Substitutions in an antibody Fv against a lipocalin-like domain

The site posed a problem of mixed chemistry: its strands and loops set leucines and valines among serines, threonines and charged side chains. A binder had to cover the hydrophobic patches without stranding polar groups away from water or a partner. The target was a lipocalin-like domain-containing protein from Mucilaginibacter. All structures and binding outcomes here were predicted by computation, and none came from an assay.

Target sequence: MKTILKIILLPISLWTACTSNKTTGFTPGTYVNHAESTYSVADDTLKISADYQITRRTTYHRTNGQPKHLTKHFTGVWDENKQVLTLTQTGTVLLFRPAEKTLLLGNSIYRKIN

Starting Fv: VH: QVHLVQSGAEVKEPGSSVTVSCKASGGIVGLFQISWVRQAPGQGLEWMGGITLITGKTTSAQRFQGRVTFTADESTTTVYMDLSSLRSDDTAVYYCARMGLRVDPHHPFSDSYVLDSWGQGTLVTVSS VL: EIVMTQSPATLSLSSGERATLSCRASRSIEEYLAWYQQKPGQAPRLLIYDASRRATGFSARFAGSGSGTEFTLTISSLQSEDSAIYYCQQNYENLLITFGQGTKVEIK

Modelled complex:
Amino acid sequence: MKTILKIILLPISLWTACTSNKTTGFTPGTYVNHAESTYSVADDTLKISADYQITRRTTYHRTNGQPKHLTKHFTGVWDENKQVLTLTQTGTVLLFRPAEKTLLLGNSIYRKIN
Amino acid sequence: QVHLVQSGAEVKEPGSSVTVSCKASGGIVGLFQISWVRQAPGQGLEWMGGITLITGKTTSAQRFQGRVTFTADESTTTVYMDLSSLRSDDTAVYYCARMGLRVDPHHPFSDSYVLDSWGQGTLVTVSS
Amino acid sequence: EIVMTQSPATLSLSSGERATLSCRASRSIEEYLAWYQQKPGQAPRLLIYDASRRATGFSARFAGSGSGTEFTLTISSLQSEDSAIYYCQQNYENLLITFGQGTKVEIK
Repeated sequence: MKTILKIILLPISLWTACTSNKTTGFTPGTYVNHAESTYSVADDTLKISADYQITRRTTYHRTNGQPKHLTKHFTGVWDENKQVLTLTQTGTVLLFRPAEKTLLLGNSIYRKIN
Repeated sequence: QVHLVQSGAEVKEPGSSVTVSCKASGGIVGLFQISWVRQAPGQGLEWMGGITLITGKTTSAQRFQGRVTFTADESTTTVYMDLSSLRSDDTAVYYCARMGLRVDPHHPFSDSYVLDSWGQGTLVTVSS
Repeated sequence: EIVMTQSPATLSLSSGERATLSCRASRSIEEYLAWYQQKPGQAPRLLIYDASRRATGFSARFAGSGSGTEFTLTISSLQSEDSAIYYCQQNYENLLITFGQGTKVEIK
């Protein structure tokens, strides 16, 4: 059984601990995923601003095809306790894992690169 | 792989309520909505709404608003559908299903929300 | 609300024949269409997503096509195990999905 409840990191609060080791500022940044198969190669980038605006850029090509590029923009609502960003346009949930320096989108893992 | 296991069949009187549970295991469930779809005998599929486990956010189809409530227990990875003011035409098999985002290496442009894992179904019979 | 209309209601064909199932949306849904297969006594199974992408576990005999308002599911050489009801489903309006009424495919 996947321990989905254990994916949720403990809440990090500036107001309760007065700590400098909190994950404040982790979420803004650039996150990447690379995927390939016998059919295609895709590079996907999520750029997340400090005000939780999201730009998704995907470069995709079939094995014998020309590259295609897609850019989409989303607005996110941040939940500090759950470590999730919910995209208002779609209801999509991004789960952030600061300790692993990643986020989860569906079944895909995106690594933070800056 | 996600497995969805539902509670057993129910026989109910008109005007009462029913709660059907759906326990998730074997996968990543919290990021996805668990949707509910019903099917009356000999009829098609009818989407009722659902709940996202990690956020607790719900959606309901307009025709069920006021009668259906979705809740979740994160500690047991279980969601619940409560349908009130039952009528004989609420007799149906009720399915839970994971409404997932298909993001895979074969189809990187897809933002398809599809019901990719289904529970076994729960028959609710409302006596006339 | 986006209404999905399937035709025909029932499709009776011989083994080995080509089955063609239609699904029409009341307004453009681009390619946000899925197909499900439901055998008697079973839950539905995801068959096609994004109009044309086949789900894992289904034969290449199943093909989906279309965009906008008109969509087709084709079974190129009908087998006995393909007897089922097939449903189309739109997800163009995220979190507000609707199904077609279904097409029953049966072997004569």

Residues were numbered sequentially along each chain, not by an antibody scheme. Each round was made on the baseline, the best design up to that point, and compared with it.

Round 1, heavy-chain R98->Q + H106->F, scored about level with the baseline. In CDR-H3, H106 had hydrogen-bonded to target S37, whereas phenylalanine spread across target A35, E36, S37, S40, A42 and Y60. Nearby, heavy-chain P108 lost target A42 and heavy-chain F109 lost target T58 and Y60, which may have offset the gain. Q98 gave up only a marginal contact with target N107. Neither substitution was kept.

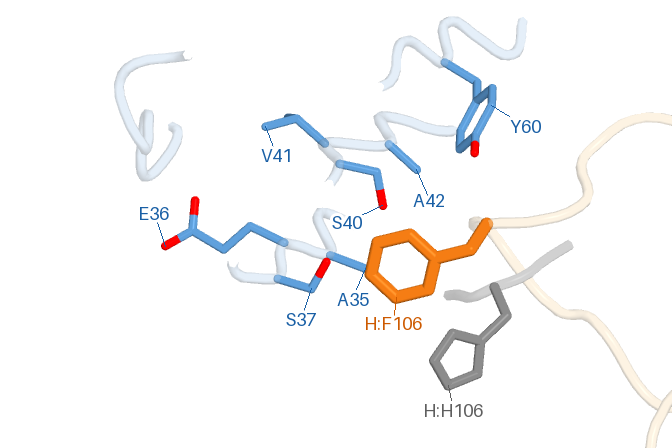
Heavy-chain H106->F near target A35, S37 and Y60, with the old side chain gray, the new one orange and target residues blue. Dashes in these pictures mark polar contacts in a single prediction; some don't hold up in repeat predictions, and the text doesn't count them.

Round 2, heavy-chain F32->Q + light-chain N94->H, made little predicted difference. F32 in CDR-H1 had rested on target G106, and glutamine found no lasting contact. In CDR-L3, histidine stayed against target T90 and added a hydrogen bond to its backbone. The pose shifted, and a loss and a gain may have cancelled. The baseline stood.

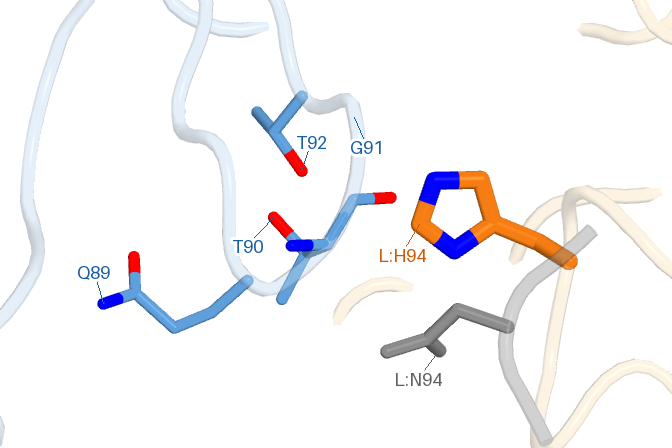
Light-chain N94->H beside target Q89, T90, G91 and T92.

In round 3, heavy-chain T55->P + R98->L came out behind in the prediction and was dropped. T55 in CDR-H2 had only grazed target V84, T86 and V93, as R98 had target N107. The variant could not be placed reliably on the target, so its contacts offered no explanation. Proline may have strained the loop, or arginine may have supported the base of CDR-H3.

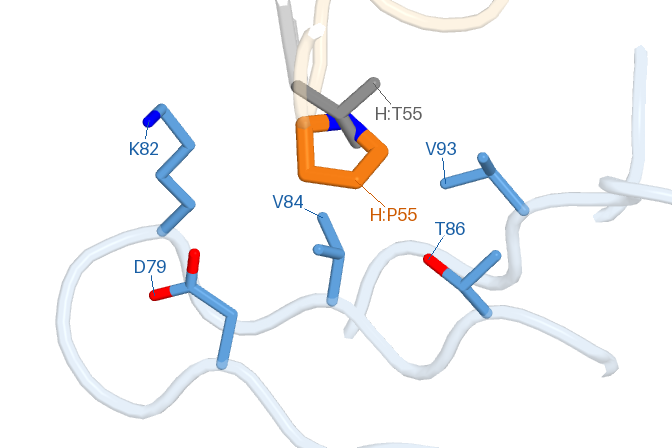
Heavy-chain T55->P near target V84, T86 and V93.

For round 4, heavy-chain I28->L + H106->L, the predicted effect was positive. I28 in CDR-H1 had lacked a steady partner, but leucine reached target L104. L106 traded the hydrogen bond with target S37 for packing against target A35, E36, S40 and V41. As the pose shifted, heavy-chain I54 met target K82 and heavy-chain V103 met target S108, though some other CDR-H3 packing was lost. Better nonpolar fit was a plausible cause, but neither leucine was tested alone. Both entered the baseline.

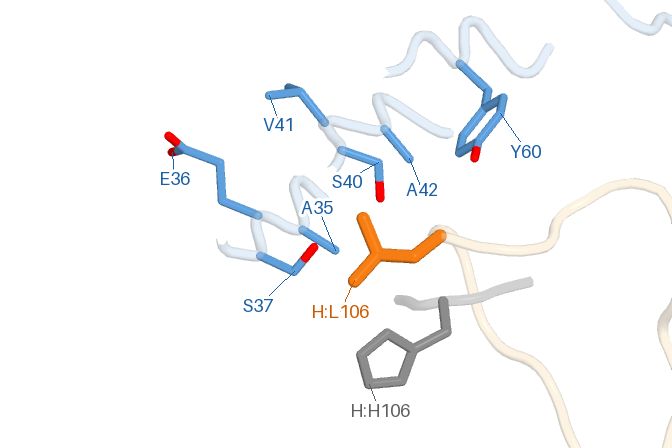
Heavy-chain H106->L among target A35, E36, S37, S40 and V41.

Round 5, heavy-chain P108->D, was computed to be neutral and was not retained. Proline had lain against target T58 and Y60, while aspartate hydrogen-bonded to target S40 in a shifted pose. Heavy-chain P105 and L106 both left target A35, so the new polar contact seemed to come at the price of packing.

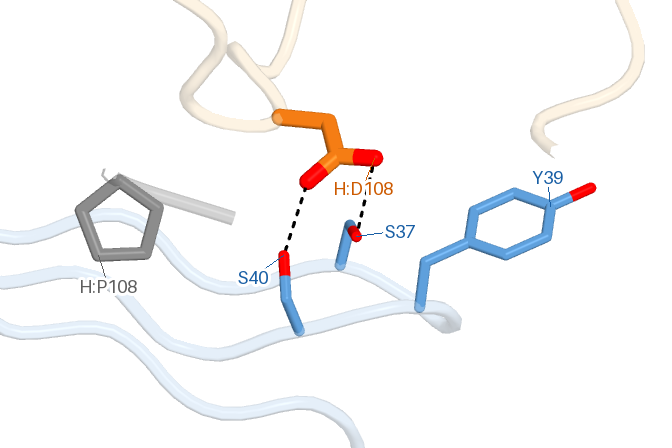
Heavy-chain P108->D near target S37, Y39 and S40, with the old binder laid onto the new pose.

Round 6, heavy-chain P105->A, left the prediction about where it was. Proline had covered target A35, and alanine merely brushed target Y60. The binder moved, breaking the salt bridge from heavy-chain D111 to target R56 and bringing light-chain R53 against target Y39, close to the like charge of target R62. The contacts did not explain why this cost so little. Proline stayed.

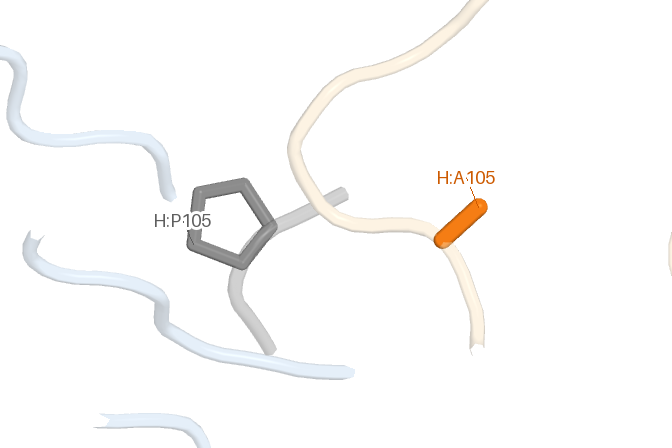
Heavy-chain P105->A with the old binder laid onto the new pose and no target residue close enough to draw.

In round 7, heavy-chain L31->I scored above the baseline and was carried forward. Leucine had contacted target L95 and L104, whereas isoleucine sat against target V93. Branching nearer the backbone may have suited this hydrophobic strand surface, suggesting that shape mattered even where size and polarity were unchanged.

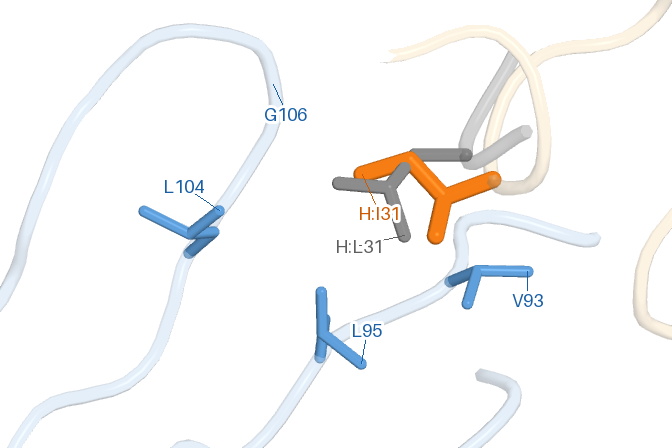
Heavy-chain L31->I near target V93, L95 and L104.

Round 8, heavy-chain R98->L + V103->F, was computed to be strongly unfavorable. Position 98 had no stable target contact before or after. V103 had nestled against target L105 and S108, with a backbone hydrogen bond to the latter, and phenylalanine kept only the S108 packing in a shifted pose. The ring may have been too bulky, although an indirect cost from R98->L could not be excluded. Both were discarded.

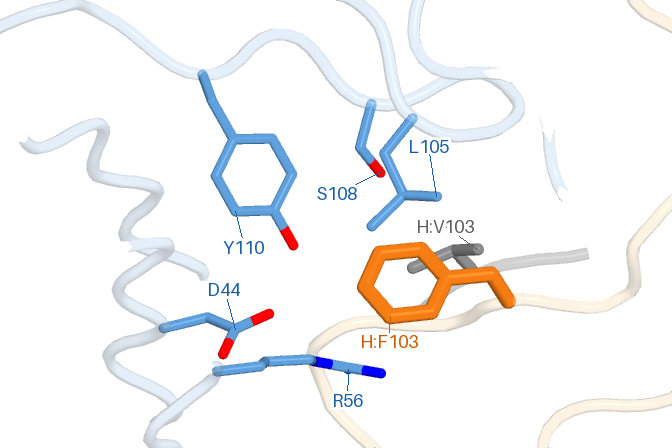
Heavy-chain V103->F among target R56, L105, S108 and Y110.

Round 9, heavy-chain G30->L + R102->I, came out ahead in the prediction, and both substitutions joined the baseline. Neither new side chain held a contact with the target, and of the old residues only R102 had skimmed it, at N107. The contacts therefore left the gain unexplained. Altered loop flexibility or removal of a charge could have contributed.

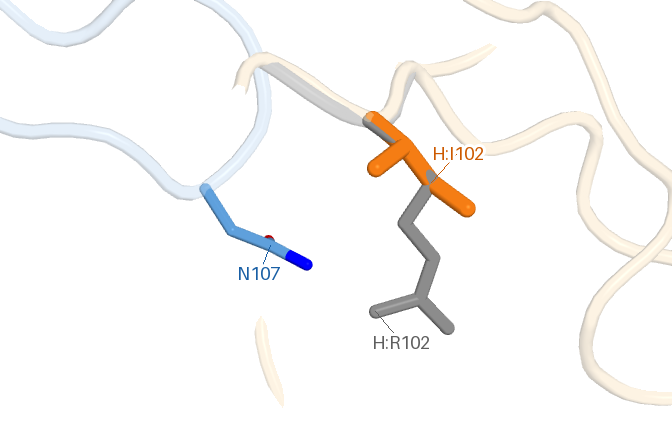
Heavy-chain R102->I near target N107.

In round 10, heavy-chain L106->A + P108->G had a negative predicted effect. Alanine retained target A35 and E36 and made a backbone hydrogen bond to target S40, but lost leucine's packing against target S40 and V41. Glycine scarcely reached target Y60, where proline had rested. Reduced coverage and a looser loop were both plausible costs, and the pair was set aside.

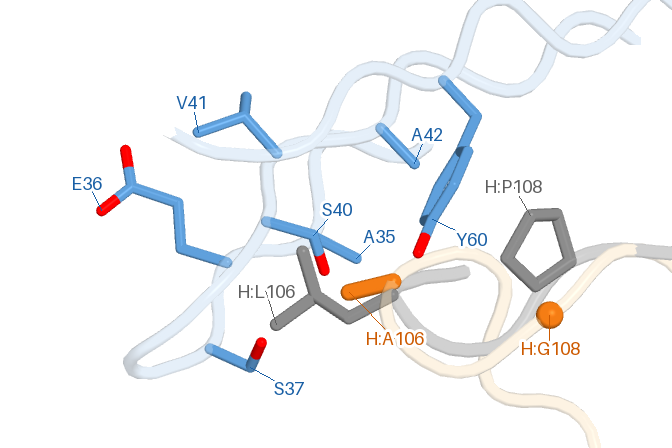
Heavy-chain L106->A + P108->G near target A35, E36, S40, V41 and Y60.

Round 11, light-chain N94->V, came out about even in the prediction. Asparagine had leaned on target T90, and valine made only glancing contact with it. As in round 2, this position appeared tolerant. Asparagine remained.

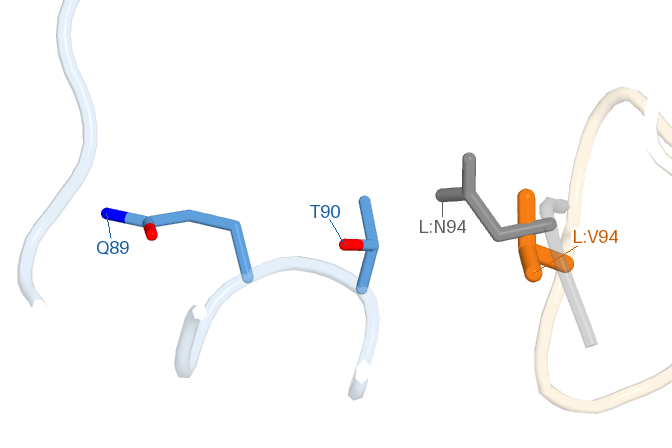
Light-chain N94->V beside target Q89 and T90.

Round 12, heavy-chain V103->W, scored below the baseline and was rejected. Tryptophan kept target L105, reached target R56 and F74, and hydrogen-bonded to target Y110. However, valine's packing and backbone hydrogen bond with target S108 disappeared, as did the salt bridge between heavy-chain D111 and target R56. The large ring probably displaced more useful interactions than it made.

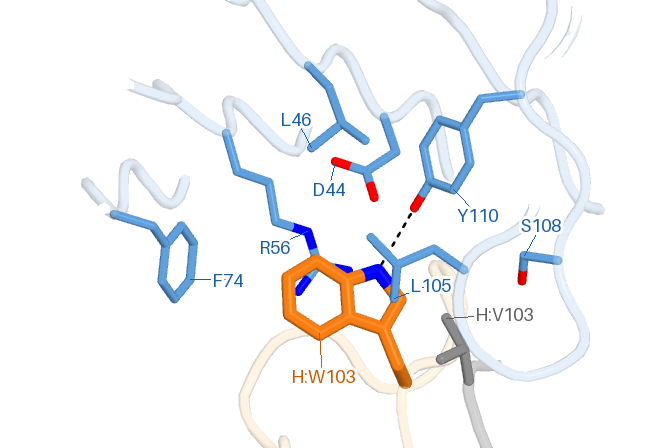
Heavy-chain V103->W among target R56, F74, L105, S108 and Y110.

Round 13, heavy-chain G100->L, was computed to be favorable and became part of the baseline. Glycine had made no persistent contact, and leucine only grazed target N107, too little to account for the result. Replacing a flexible glycine may have steadied CDR-H3.

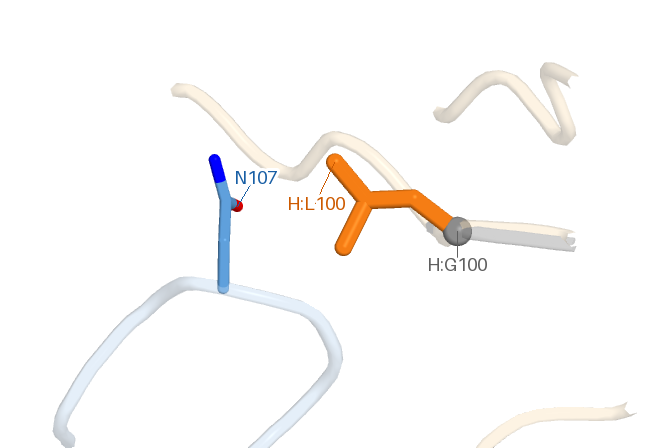
Heavy-chain G100->L near target N107.

For round 14, light-chain L95->K, the predicted effect was negligible. Leucine had lightly touched target T90 and G91, and lysine was similarly loose beside target T90 and T92. At this edge of the interface the charge could presumably stay in water. The substitution was not kept.

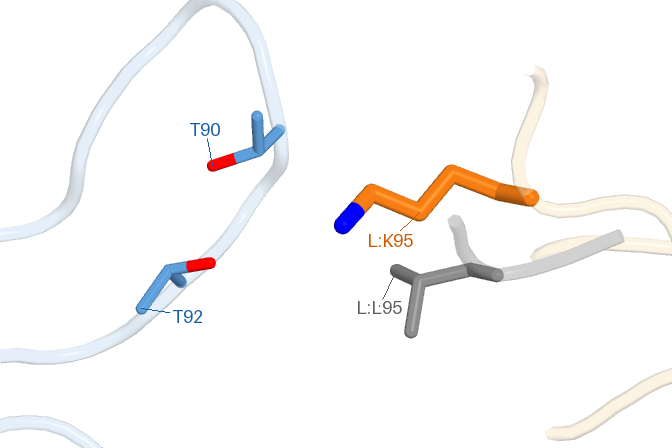
Light-chain L95->K near target T90 and T92, with the old binder laid onto the new pose.

Round 15, heavy-chain V103->Y, came out far behind in the prediction. Tyrosine preserved the backbone hydrogen bonds to target N107 and S108, and both packed against and hydrogen-bonded to target D44, R56 and Y110. It lost valine's packing with target L105 and S108. Crowding charged groups and stripping their water may have cost more than the new bonds returned. Valine stayed.

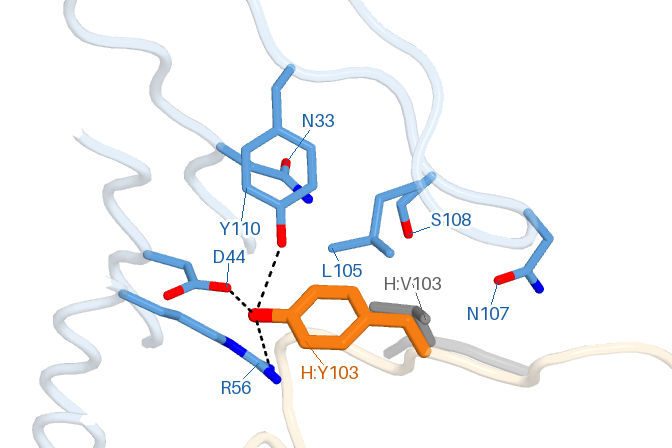
Heavy-chain V103->Y among target D44, R56, L105, S108 and Y110.

The best design was the baseline from round 13, carrying heavy-chain I28->L + G30->L + L31->I + G100->L + R102->I + H106->L and an unchanged light chain. It scored far above the starting Fv in the prediction, and its interface was modelled with confidence.

Final Fv: VH: QVHLVQSGAEVKEPGSSVTVSCKASGGLVLIFQISWVRQAPGQGLEWMGGITLITGKTTSAQRFQGRVTFTADESTTTVYMDLSSLRSDDTAVYYCARMLLIVDPLHPFSDSYVLDSWGQGTLVTVSS VL: EIVMTQSPATLSLSSGERATLSCRASRSIEEYLAWYQQKPGQAPRLLIYDASRRATGFSARFAGSGSGTEFTLTISSLQSEDSAIYYCQQNYENLLITFGQGTKVEIK

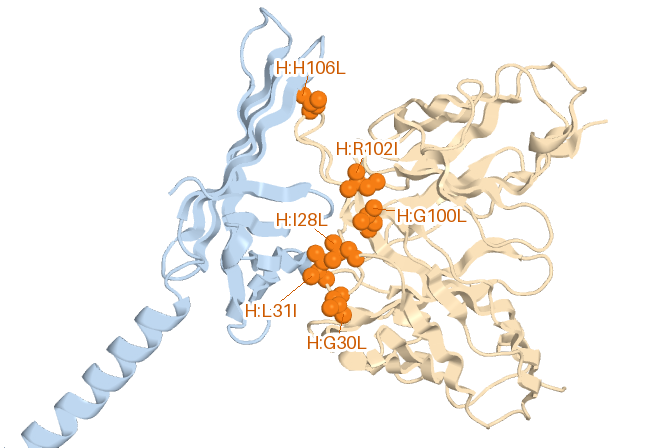
The whole final complex, with the target pale blue, the binder pale orange and side chains that differ from the start shown as orange spheres.

The predictions favored a heavy-chain interface built largely from medium-sized aliphatic side chains. In CDR-H1, L28 and I31 covered target V93, L95 and L104. In CDR-H3, L106 lay across target A35, E36, S40 and V41, while compact V103 fitted against target L105 and S108, with backbone hydrogen bonds to target N107 and S108. Aliphatic residues were also favored at heavy-chain 100 and, as a pair, at 30 and 102, despite little direct contact.

Around these, the best model retained heavy-chain P108 and F109 against target Y60, a hydrogen bond from heavy-chain Y113 to target T92, and salt bridges from heavy-chain E74 and D111 to target K82 and R56, respectively. Of this group only P108 was varied. Light-chain 94 and 95 offered no predicted gain from the residues tried.

The predictions argued most clearly against aromatic residues at heavy-chain 103, even when they added contacts. They also disfavored trimming heavy-chain 106 and 108 together, and both pairs containing heavy-chain R98->L, one of which put proline at 55. Overall, they favored a close nonpolar fit over extra bulk or additional side-chain hydrogen bonds.